# An antibody Fv against a bacterial DUF397 domain

A strand histidine, flanked in sequence by a leucine and two phenylalanines, is the most distinctive residue of this site on a bacterial DUF397 domain-containing protein. No binding was measured for this document, and every structure and outcome was computed.

Target: MADHKHNHSADEVKTATIAETDNFMIWTAEDGEGETTYNLELGNVTLHFFKEEWDEFLKLVRSIKK

Starting Fv: VH: QVQLVQSGAEVKKPGSSVKVSCKASGGNISGYYISWVRQAPGQGLEWMGWIEVELNIRNYAQKFQGRVIITADESSNTAYMELNSLKSEDTAVYYCAKDDYLVLFGLYIYYGDGFDIWGQGTMVTVSS VL: DIVLTQTPLSLPVSLGDQASISCRSSQSHLLSNGNNYVHWYLQKPGQSPKLLIYKTSNRASGVPDRFSGSGSGTDFTLKISRVEAEDLGVYFCSQVGRKIRSTFGAGTKLELK

This is the structural model for those sequences.
Amino acid sequence: MADHKHNHSADEVKTATIAETDNFMIWTAEDGEGETTYNLELGNVTLHFFKEEWDEFLKLVRSIKK
Amino acid sequence: QVQLVQSGAEVKKPGSSVKVSCKASGGNISGYYISWVRQAPGQGLEWMGWIEVELNIRNYAQKFQGRVIITADESSNTAYMELNSLKSEDTAVYYCAKDDYLVLFGLYIYYGDGFDIWGQGTMVTVSS
Amino acid sequence: DIVLTQTPLSLPVSLGDQASISCRSSQSHLLSNGNNYVHWYLQKPGQSPKLLIYKTSNRASGVPDRFSGSGSGTDFTLKISRVEAEDLGVYFCSQVGRKIRSTFGAGTKLELK
């Protein structure tokens, strides 16, 4: 346990919703070292991306043709 | 084949803190979502939060934000739940429970099949 | 967060009876496109909860086929076709909401009358 004791408010979980539709959501979560996980929530299935995989996924999505 | 073994019963005074451990065997805690669920005497189950160790992310029930700290130590294969500022209504059995995920090309996928393994529970009694 | 309302809270039975337990979700139909699920757990006296049914209708390993689950949208049901002594205990439904936040129903105690 690397618990560095001034975590009164510092132990709060940091998540944020960054996009949503009626049925889908993208939310972020910070780890204890400031890294961001991107979470694509498709109903009851959630895909967790680290930043590198997230950027690759976005590249794929941006390449969608009409 | 996975087992979750929790620390022993605790008696605490109001205003103090408790830290309950949940040691995994037959698998690594880094392979699971570890949730904490409590049950006051004669009452139902109340989900408190989870940790996913590999992603190093956590989420808590709103009721426990600011009072609960869920952590894990991979070297001891143990998850922990710490509850601060204890009150008599925190008297309960505290369970850890696991949920699974898939790894596909380094991508972690939660698919929500429920809590298939539970620890034996830890009684925490808060009394003056 | 999702509120799950179980009915009844107490269900007295005789062995061999059919039993039916309801779980109703406060969650709107935003997830009604086939993605809304509940799980069912049985807690026998003095024991930890055990997963009985996952994703509404799937029996967990070792669960007898006298247990069945059904439902969709906000209304879910657990049925026991013939109650046996080992089925007595408290049944909880649960659901996973947004950001992987779980909730439980208040429980239904299945007991001998």

The prefixes H: and L: mark the binder's heavy and light chains, each numbered sequentially; unprefixed residues belong to the target. Each variant was made from and compared with the parent, the best design up to that point.

## The surfaces around His48 and Glu20

H:Y33I/H:Y111R/L:L30N changed a CDR-H1 tyrosine that hydrogen-bonded to His48, a CDR-H3 tyrosine that grazed Asn44 and Val45, and a CDR-L1 leucine that grazed Asp22 and Asn23. The predicted binding call was about unchanged, and the parent was retained. H:Ile33 made no steady contact, but H:Glu52 now hydrogen-bonded to His48, perhaps compensating for the lost hydroxyl.

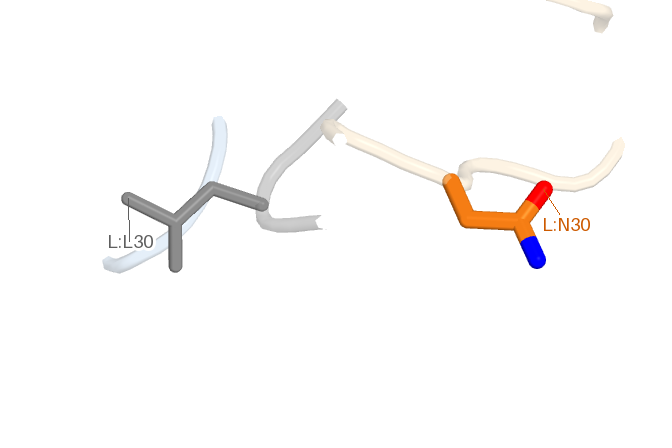
L:L30N, with the old binder laid onto the new pose and no target residue near enough to draw; close-ups show old side chains in gray, new ones in orange and target residues in blue. These views use one predicted model apiece and draw its polar contacts as dashes; only those that persist from model to model count as bonds in the text.

H:L55V/H:R58K/H:L104I altered two CDR-H2 residues, which lay against His48 and Phe50 and against Val13, respectively, plus a CDR-H3 leucine without steady contact. With these swapped in, the Fv ended up a stronger predicted binder and became the parent. H:Val55 added Thr37 to its partners, H:Ile57 reached His48, and H:Tyr108 reached Phe50. The shorter valine may have let the loops settle closer, although its contribution was not isolated.

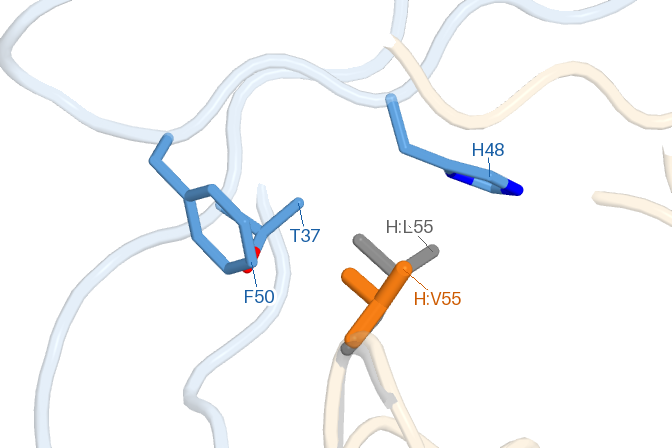
H:L55V beside Thr37, His48 and Phe50.

H:V55H/H:L107I/H:Y111H/L:K99E replaced that valine, a CDR-H3 leucine on Leu47 and Phe49, the peripheral H:Tyr111, and a CDR-L3 lysine that rested on Trp27 and hydrogen-bonded to Thr15 and, through backbone, Glu41. Under these mutations, the modelled interface became much weaker. Most contacts survived, though H:Tyr108 lost Phe50, so contacts alone explained little. Placing a carboxylate near Glu41 was plausibly unfavorable.

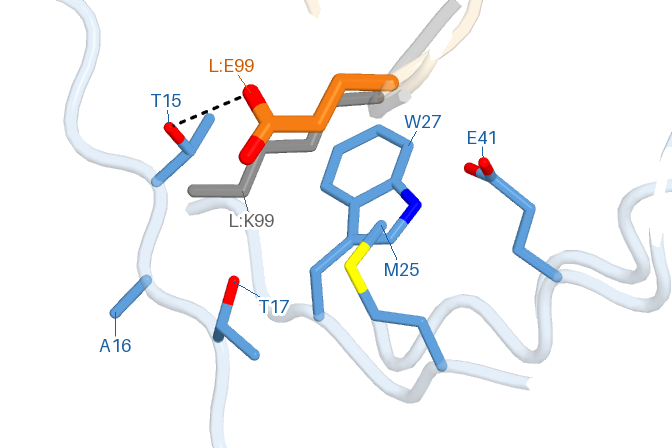
L:K99E with Thr15, Thr17, Met25, Trp27 and Glu41.

H:V55T/L:L31Y/L:R98W changed H:Val55 again, along with a leucine touching Asn23 and a CDR-L3 arginine that formed a salt bridge with Glu20 and lay across Met25. Predicted engagement of the target waned sharply. No reliable pose emerged, but tryptophan could not have supplied the arginine's charge pairing.

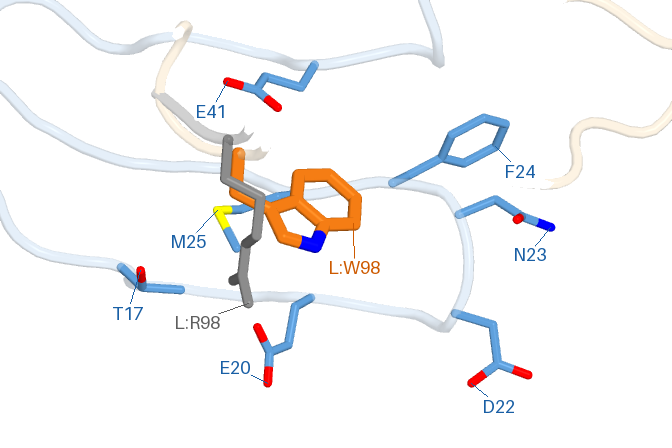
L:R98W near Glu20, Asn23, Met25 and Glu41.

## The CDR-H3 strand pairing and the Thr37 face

In the parent of H:E54Q/H:L107T/H:Y108A/L:S32L, H:Glu54 skimmed Phe50, H:Leu107 covered Leu47 and Phe49, and L:Ser32 made a backbone hydrogen bond with Asp22. H:Tyr108 paired backbones with His48 and leaned on that residue and Phe50. The computed binding call was weakened. L:Leu32 found Asn23 and Phe24, but H:Thr107 and H:Ala108 only brushed His48, and H:Trp50 left Trp27. The smaller CDR-H3 side chains probably gave up nonpolar cover that supported the backbone pairing.

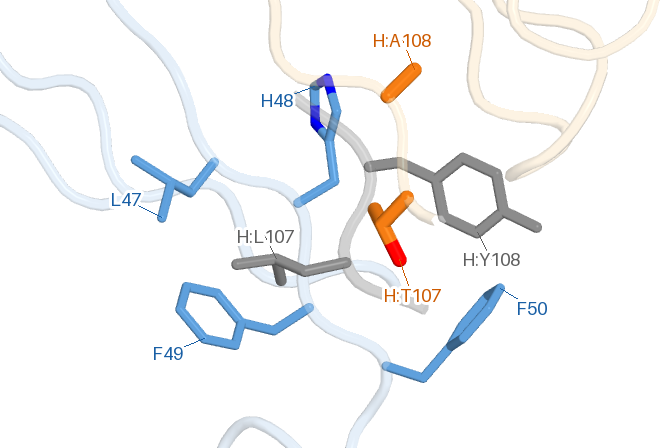
H:Y108A and H:L107T along Leu47, His48, Phe49 and Phe50.

H:V53L/H:I57Y/H:Y110H involved a valine with no steady contact, a CDR-H2 isoleucine seated on Ala29, Thr37 and His48, and a tyrosine whose backbone paired with that of Thr46. Swapping these in gave a far weaker predicted binder. The pose was too uncertain to interpret, though a tyrosine may have been too bulky for the isoleucine's seat.

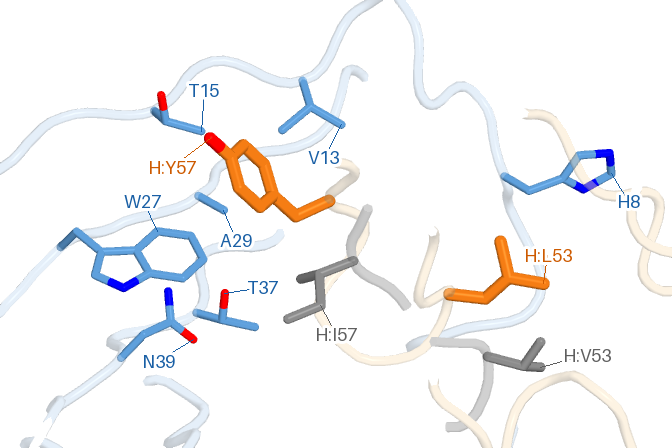
H:I57Y and H:V53L with Val13, Trp27, Ala29, Thr37 and Asn39.

H:Y33T/H:V53L/H:I57G/L:Y37L revisited both CDR-H2 positions and replaced the tyrosines contacting His48 and Asn44. The interface was predicted to become much weaker, again without a dependable pose. Glycine would have removed the packing on Ala29 and Thr37, but H:V53L, shared with the previous variant, was also a possible cause.

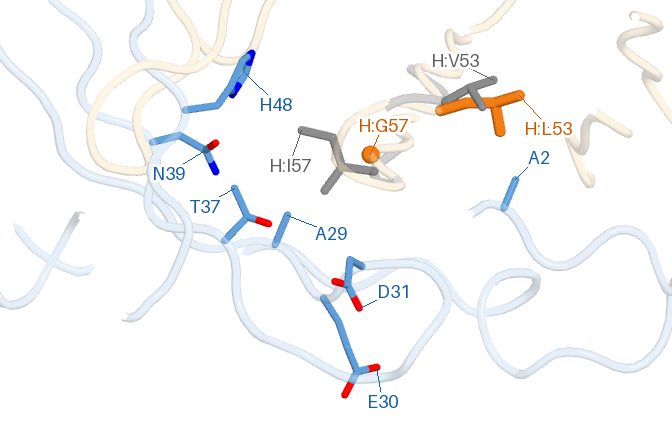
H:I57G and H:V53L, laid onto the parent's pose, near Ala29, Asp31, Thr37 and His48.

H:Y110T/L:Y37N/L:R98L/L:I100L changed the partners of Thr46, Asn44 and Glu20, together with a CDR-L3 isoleucine spanning Trp27 and Thr46. Modelled engagement fell steeply, and the complex could not be placed with confidence. Disturbing both CDR3 loops while removing the salt bridge may have left too few anchors.

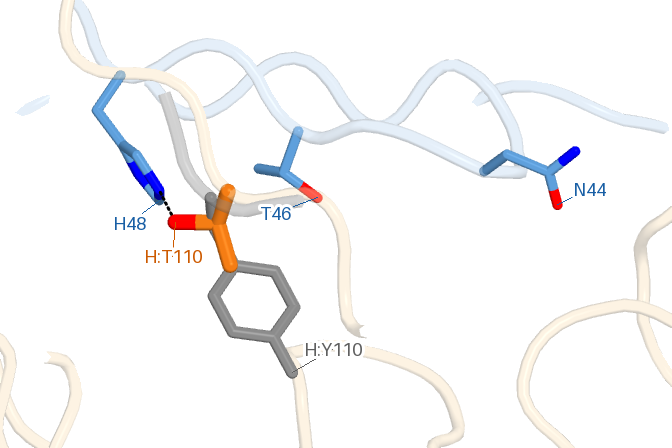
H:Y110T beside Asn44, Thr46 and His48.

## The rim at Asp31 and Asn44, and the Thr46 strand

H:E52N/H:N56G/H:I109V/L:Y37V acted on the margins: H:Glu52 had no steady partner, H:Asn56 touched Asp31, H:Ile109 skimmed Val45 through Leu47, and L:Tyr37 rested on Asn44. The predicted binding call was improved, and all four mutations were carried forward. Contacts with Asp31 and Asn44 became slight, H:Val55 left Thr37, and H:Leu107 traded Leu47 for Glu53. These shifts did not explain the gain. Removing a negative charge near an acidic target, or easing the CDR-H2 turn with glycine, might have helped.

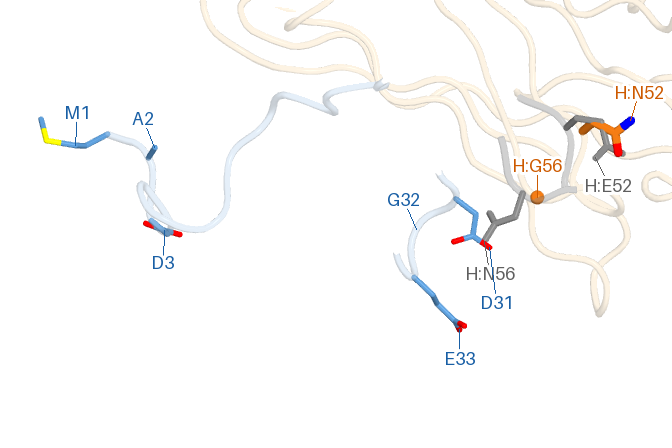
H:N56G and H:E52N near Asp3, Asp31, Gly32 and Glu33.

H:Y108M/H:Y110T/L:L30Y replaced the two tyrosines whose backbones paired with His48 and Thr46, the first also covering Phe50, and a leucine grazing Asn23. With these swapped in, the Fv ended up a much weaker predicted binder. Both backbone pairings persisted, and new hydrogen bonds linked H:Thr110 to His48 and L:Tyr30 to Asn23, although H:Met108 missed Phe50. The contacts offered little explanation, but every substitution of H:Tyr110 so far had accompanied a large loss, suggesting a role for its ring.

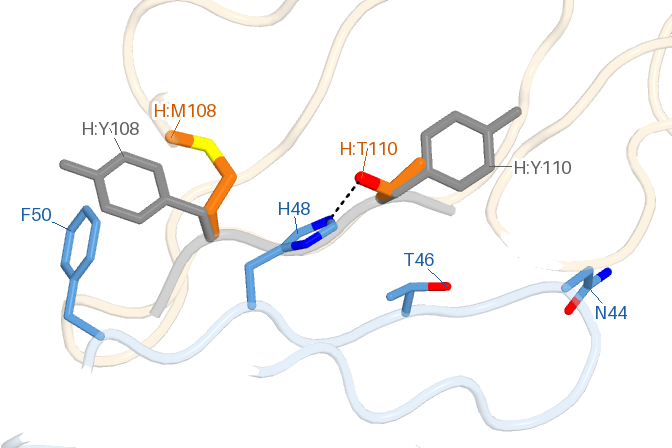
H:Y108M and H:Y110T with Asn44, Thr46, His48 and Phe50.

## The Glu20 and Trp27 patch

H:Y110A/H:G112V/L:R98F changed the Thr46 partner, a glycine skimming Asn44, and the arginine paired with Glu20. Under this set, the computed interface became far weaker. H:Ala110 kept the backbone bond, and L:Phe98 lay against Asn23, Met25 and Glu41 without a salt bridge. The added packing apparently did not offset losing the charge, the tyrosine ring or the glycine's flexibility.

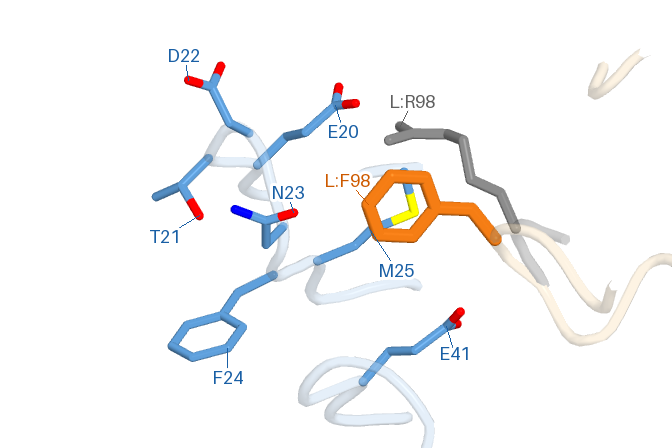
L:R98F among Glu20, Asn23, Met25 and Glu41.

H:V55R/L:R98V/L:K99W replaced the valine on His48 and Phe50 and both basic CDR-L3 residues, which had held Glu20, Met25, Thr15, Trp27 and Glu41. Predicted engagement dropped markedly, leaving no trustworthy pose. CDR-L3 had lost two positive charges facing glutamates, and arginine may have crowded the valine's niche.

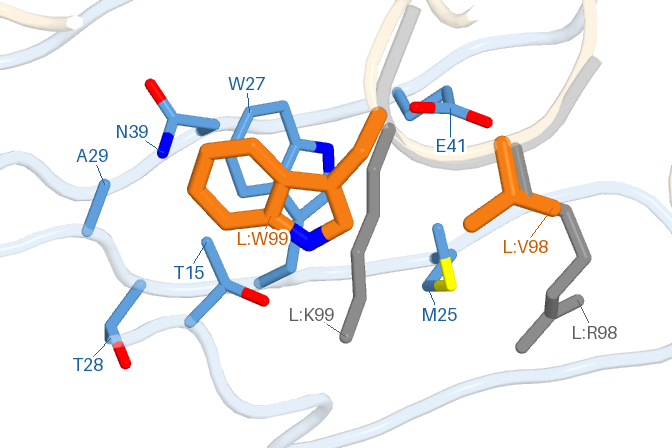
L:K99W and L:R98V, laid onto the parent's pose, with Thr15, Met25, Trp27 and Glu41.

H:Y33Q/H:Y108Q/L:R98F/L:K99Y exchanged the same basic pair and two tyrosines that contacted His48. The modelled binding call was greatly weakened. L:Phe98 kept only Met25, while L:Tyr99 hydrogen-bonded to Thr17 and covered Met25 and Trp27. H:Gln33 had no steady partner, and H:Gln108 retained only its backbone bond. Aromatics thus seemed poor substitutes for the charges, although lost packing around His48 could also have contributed.

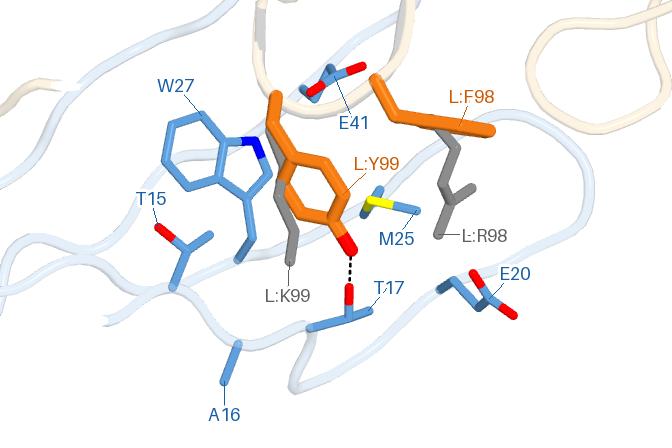
L:K99Y and L:R98F with Thr15, Thr17, Glu20, Met25, Trp27 and Glu41.

## The heavy-chain loops from Ala29 to Phe50

H:G56R/H:L107P/H:V109E/H:Y110W altered the glycine near Asp31, the leucine on Phe49 and Glu53, the valine skimming Val45 through Leu47, and the Thr46 partner. Swapping these in yielded a far weaker predicted binder with no credible pose. Proline could have distorted the pairing strand, and glutamate would have put a charge beside nonpolar residues.

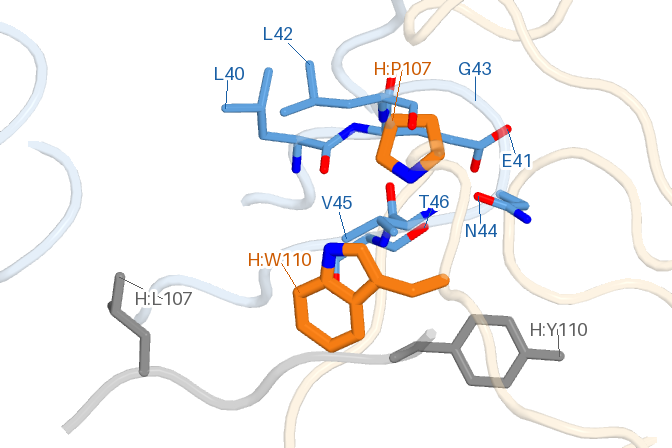
H:L107P and H:Y110W, laid onto the parent's pose, with target residues Leu40 through Thr46.

H:I57L/H:Y111N/L:I100L changed the isoleucine on Ala29 and Thr37, the tyrosine grazing Asn44 and Val45, and the isoleucine on Trp27 and Thr46. The interface was predicted to become weaker. H:Asn111 settled on Val45, but H:Leu57 lost Ala29 and L:Leu100 made only glancing contacts. Since leucine and isoleucine are isomers, the position of the branch probably mattered to the fit.

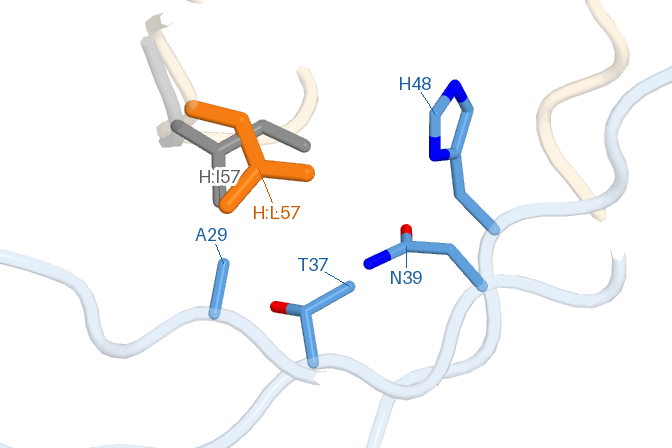
H:I57L with Ala29, Thr37, Asn39 and His48.

H:D99E/H:Y108M/L:L30F replaced an aspartate without steady contact, the tyrosine on His48 and Phe50, and the leucine grazing Asn23. Predicted engagement intensified, and this variant became the parent. H:Met108 kept the His48 backbone bond and the Phe50 contact, while the other two positions remained peripheral, leaving the gain unexplained by contacts. Methionine was evidently acceptable here, which pointed to H:Y110T or L:L30Y as the likelier liability in the earlier variant containing it.

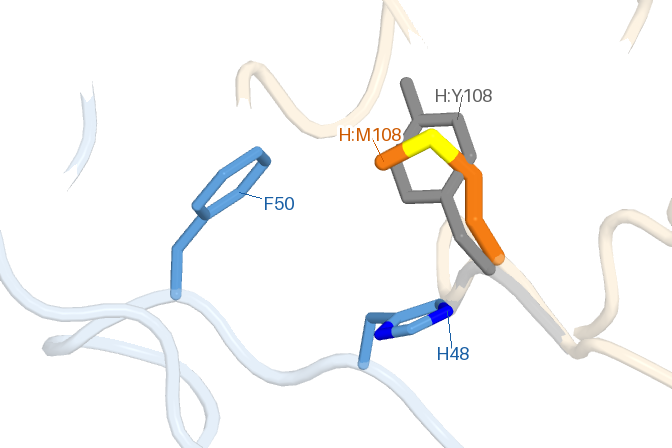
H:Y108M beside His48 and Phe50.

H:Y101F/H:Y111L/H:D113N changed three CDR-H3 residues, of which only H:Tyr111 reached the target, brushing Asn44 and Val45. The predicted binding call was essentially unchanged, and the parent was retained. H:Leu111 made the same light contacts and H:Tyr110 gained packing on Thr46, consistent with the mutated positions contributing little.

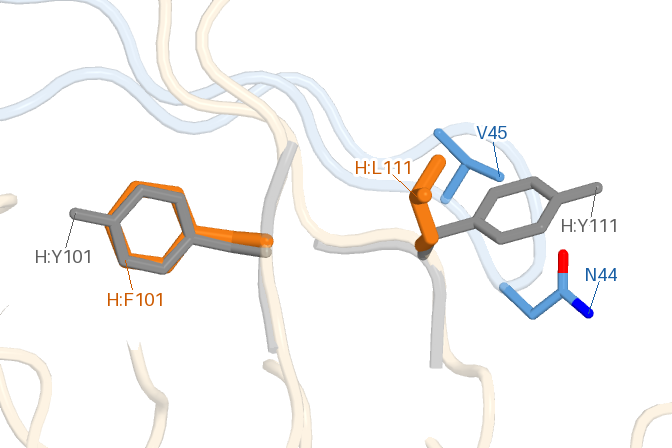
H:Y111L and H:Y101F with Asn44 and Val45.

## What the predictions favor at this site

The best design was the H:D99E/H:Y108M/L:L30F variant, which also inherited H:L55V/H:R58K/H:L104I and H:E52N/H:N56G/H:I109V/L:Y37V. Its predicted binding was far better than that of the starting Fv, with moderate confidence in the interface.

Final Fv: VH: QVQLVQSGAEVKKPGSSVKVSCKASGGNISGYYISWVRQAPGQGLEWMGWINVEVGIKNYAQKFQGRVIITADESSNTAYMELNSLKSEDTAVYYCAKEDYLVIFGLMVYYGDGFDIWGQGTMVTVSS VL: DIVLTQTPLSLPVSLGDQASISCRSSQSHFLSNGNNVVHWYLQKPGQSPKLLIYKTSNRASGVPDRFSGSGSGTDFTLKISRVEAEDLGVYFCSQVGRKIRSTFGAGTKLELK

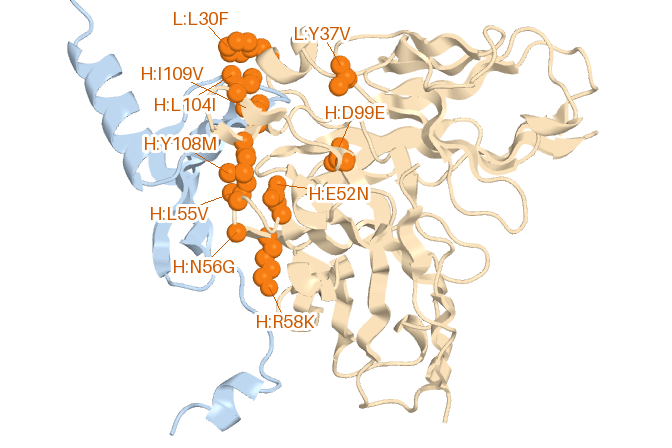
The final complex, with the target in pale blue, the binder in pale orange and side chains that differ from the start as orange spheres.

Because mutations always came in groups, the preferences at single positions remained inferences. The predictions favored a CDR-H3 that paired backbones with Thr46 and His48, with tyrosine at H:110, leucine at H:107 over Phe49, and a sizeable nonpolar residue such as methionine at H:108 over Phe50. In CDR-L3 they favored long basic side chains, L:Arg98 for Glu20 and L:Lys99 for Thr15, Thr17, Trp27 and Glu41.

Compact, β-branched hydrocarbon side chains suited H:55 against His48, H:57 against Ala29 and Thr37, and L:100 against Trp27 and Thr46. In the final model, H:Trp50 also lay on Trp27, and H:Lys58 and H:Tyr60 held Asp11 and Val13. H:33, H:111, L:30 and L:37 each tolerated at least one replacement.

The predictions disfavored neutralizing or reversing the CDR-L3 charges, replacing H:Tyr110, putting polar residues at H:55, and trimming the nonpolar cover at H:107 and H:108, even when a variant gained contacts elsewhere.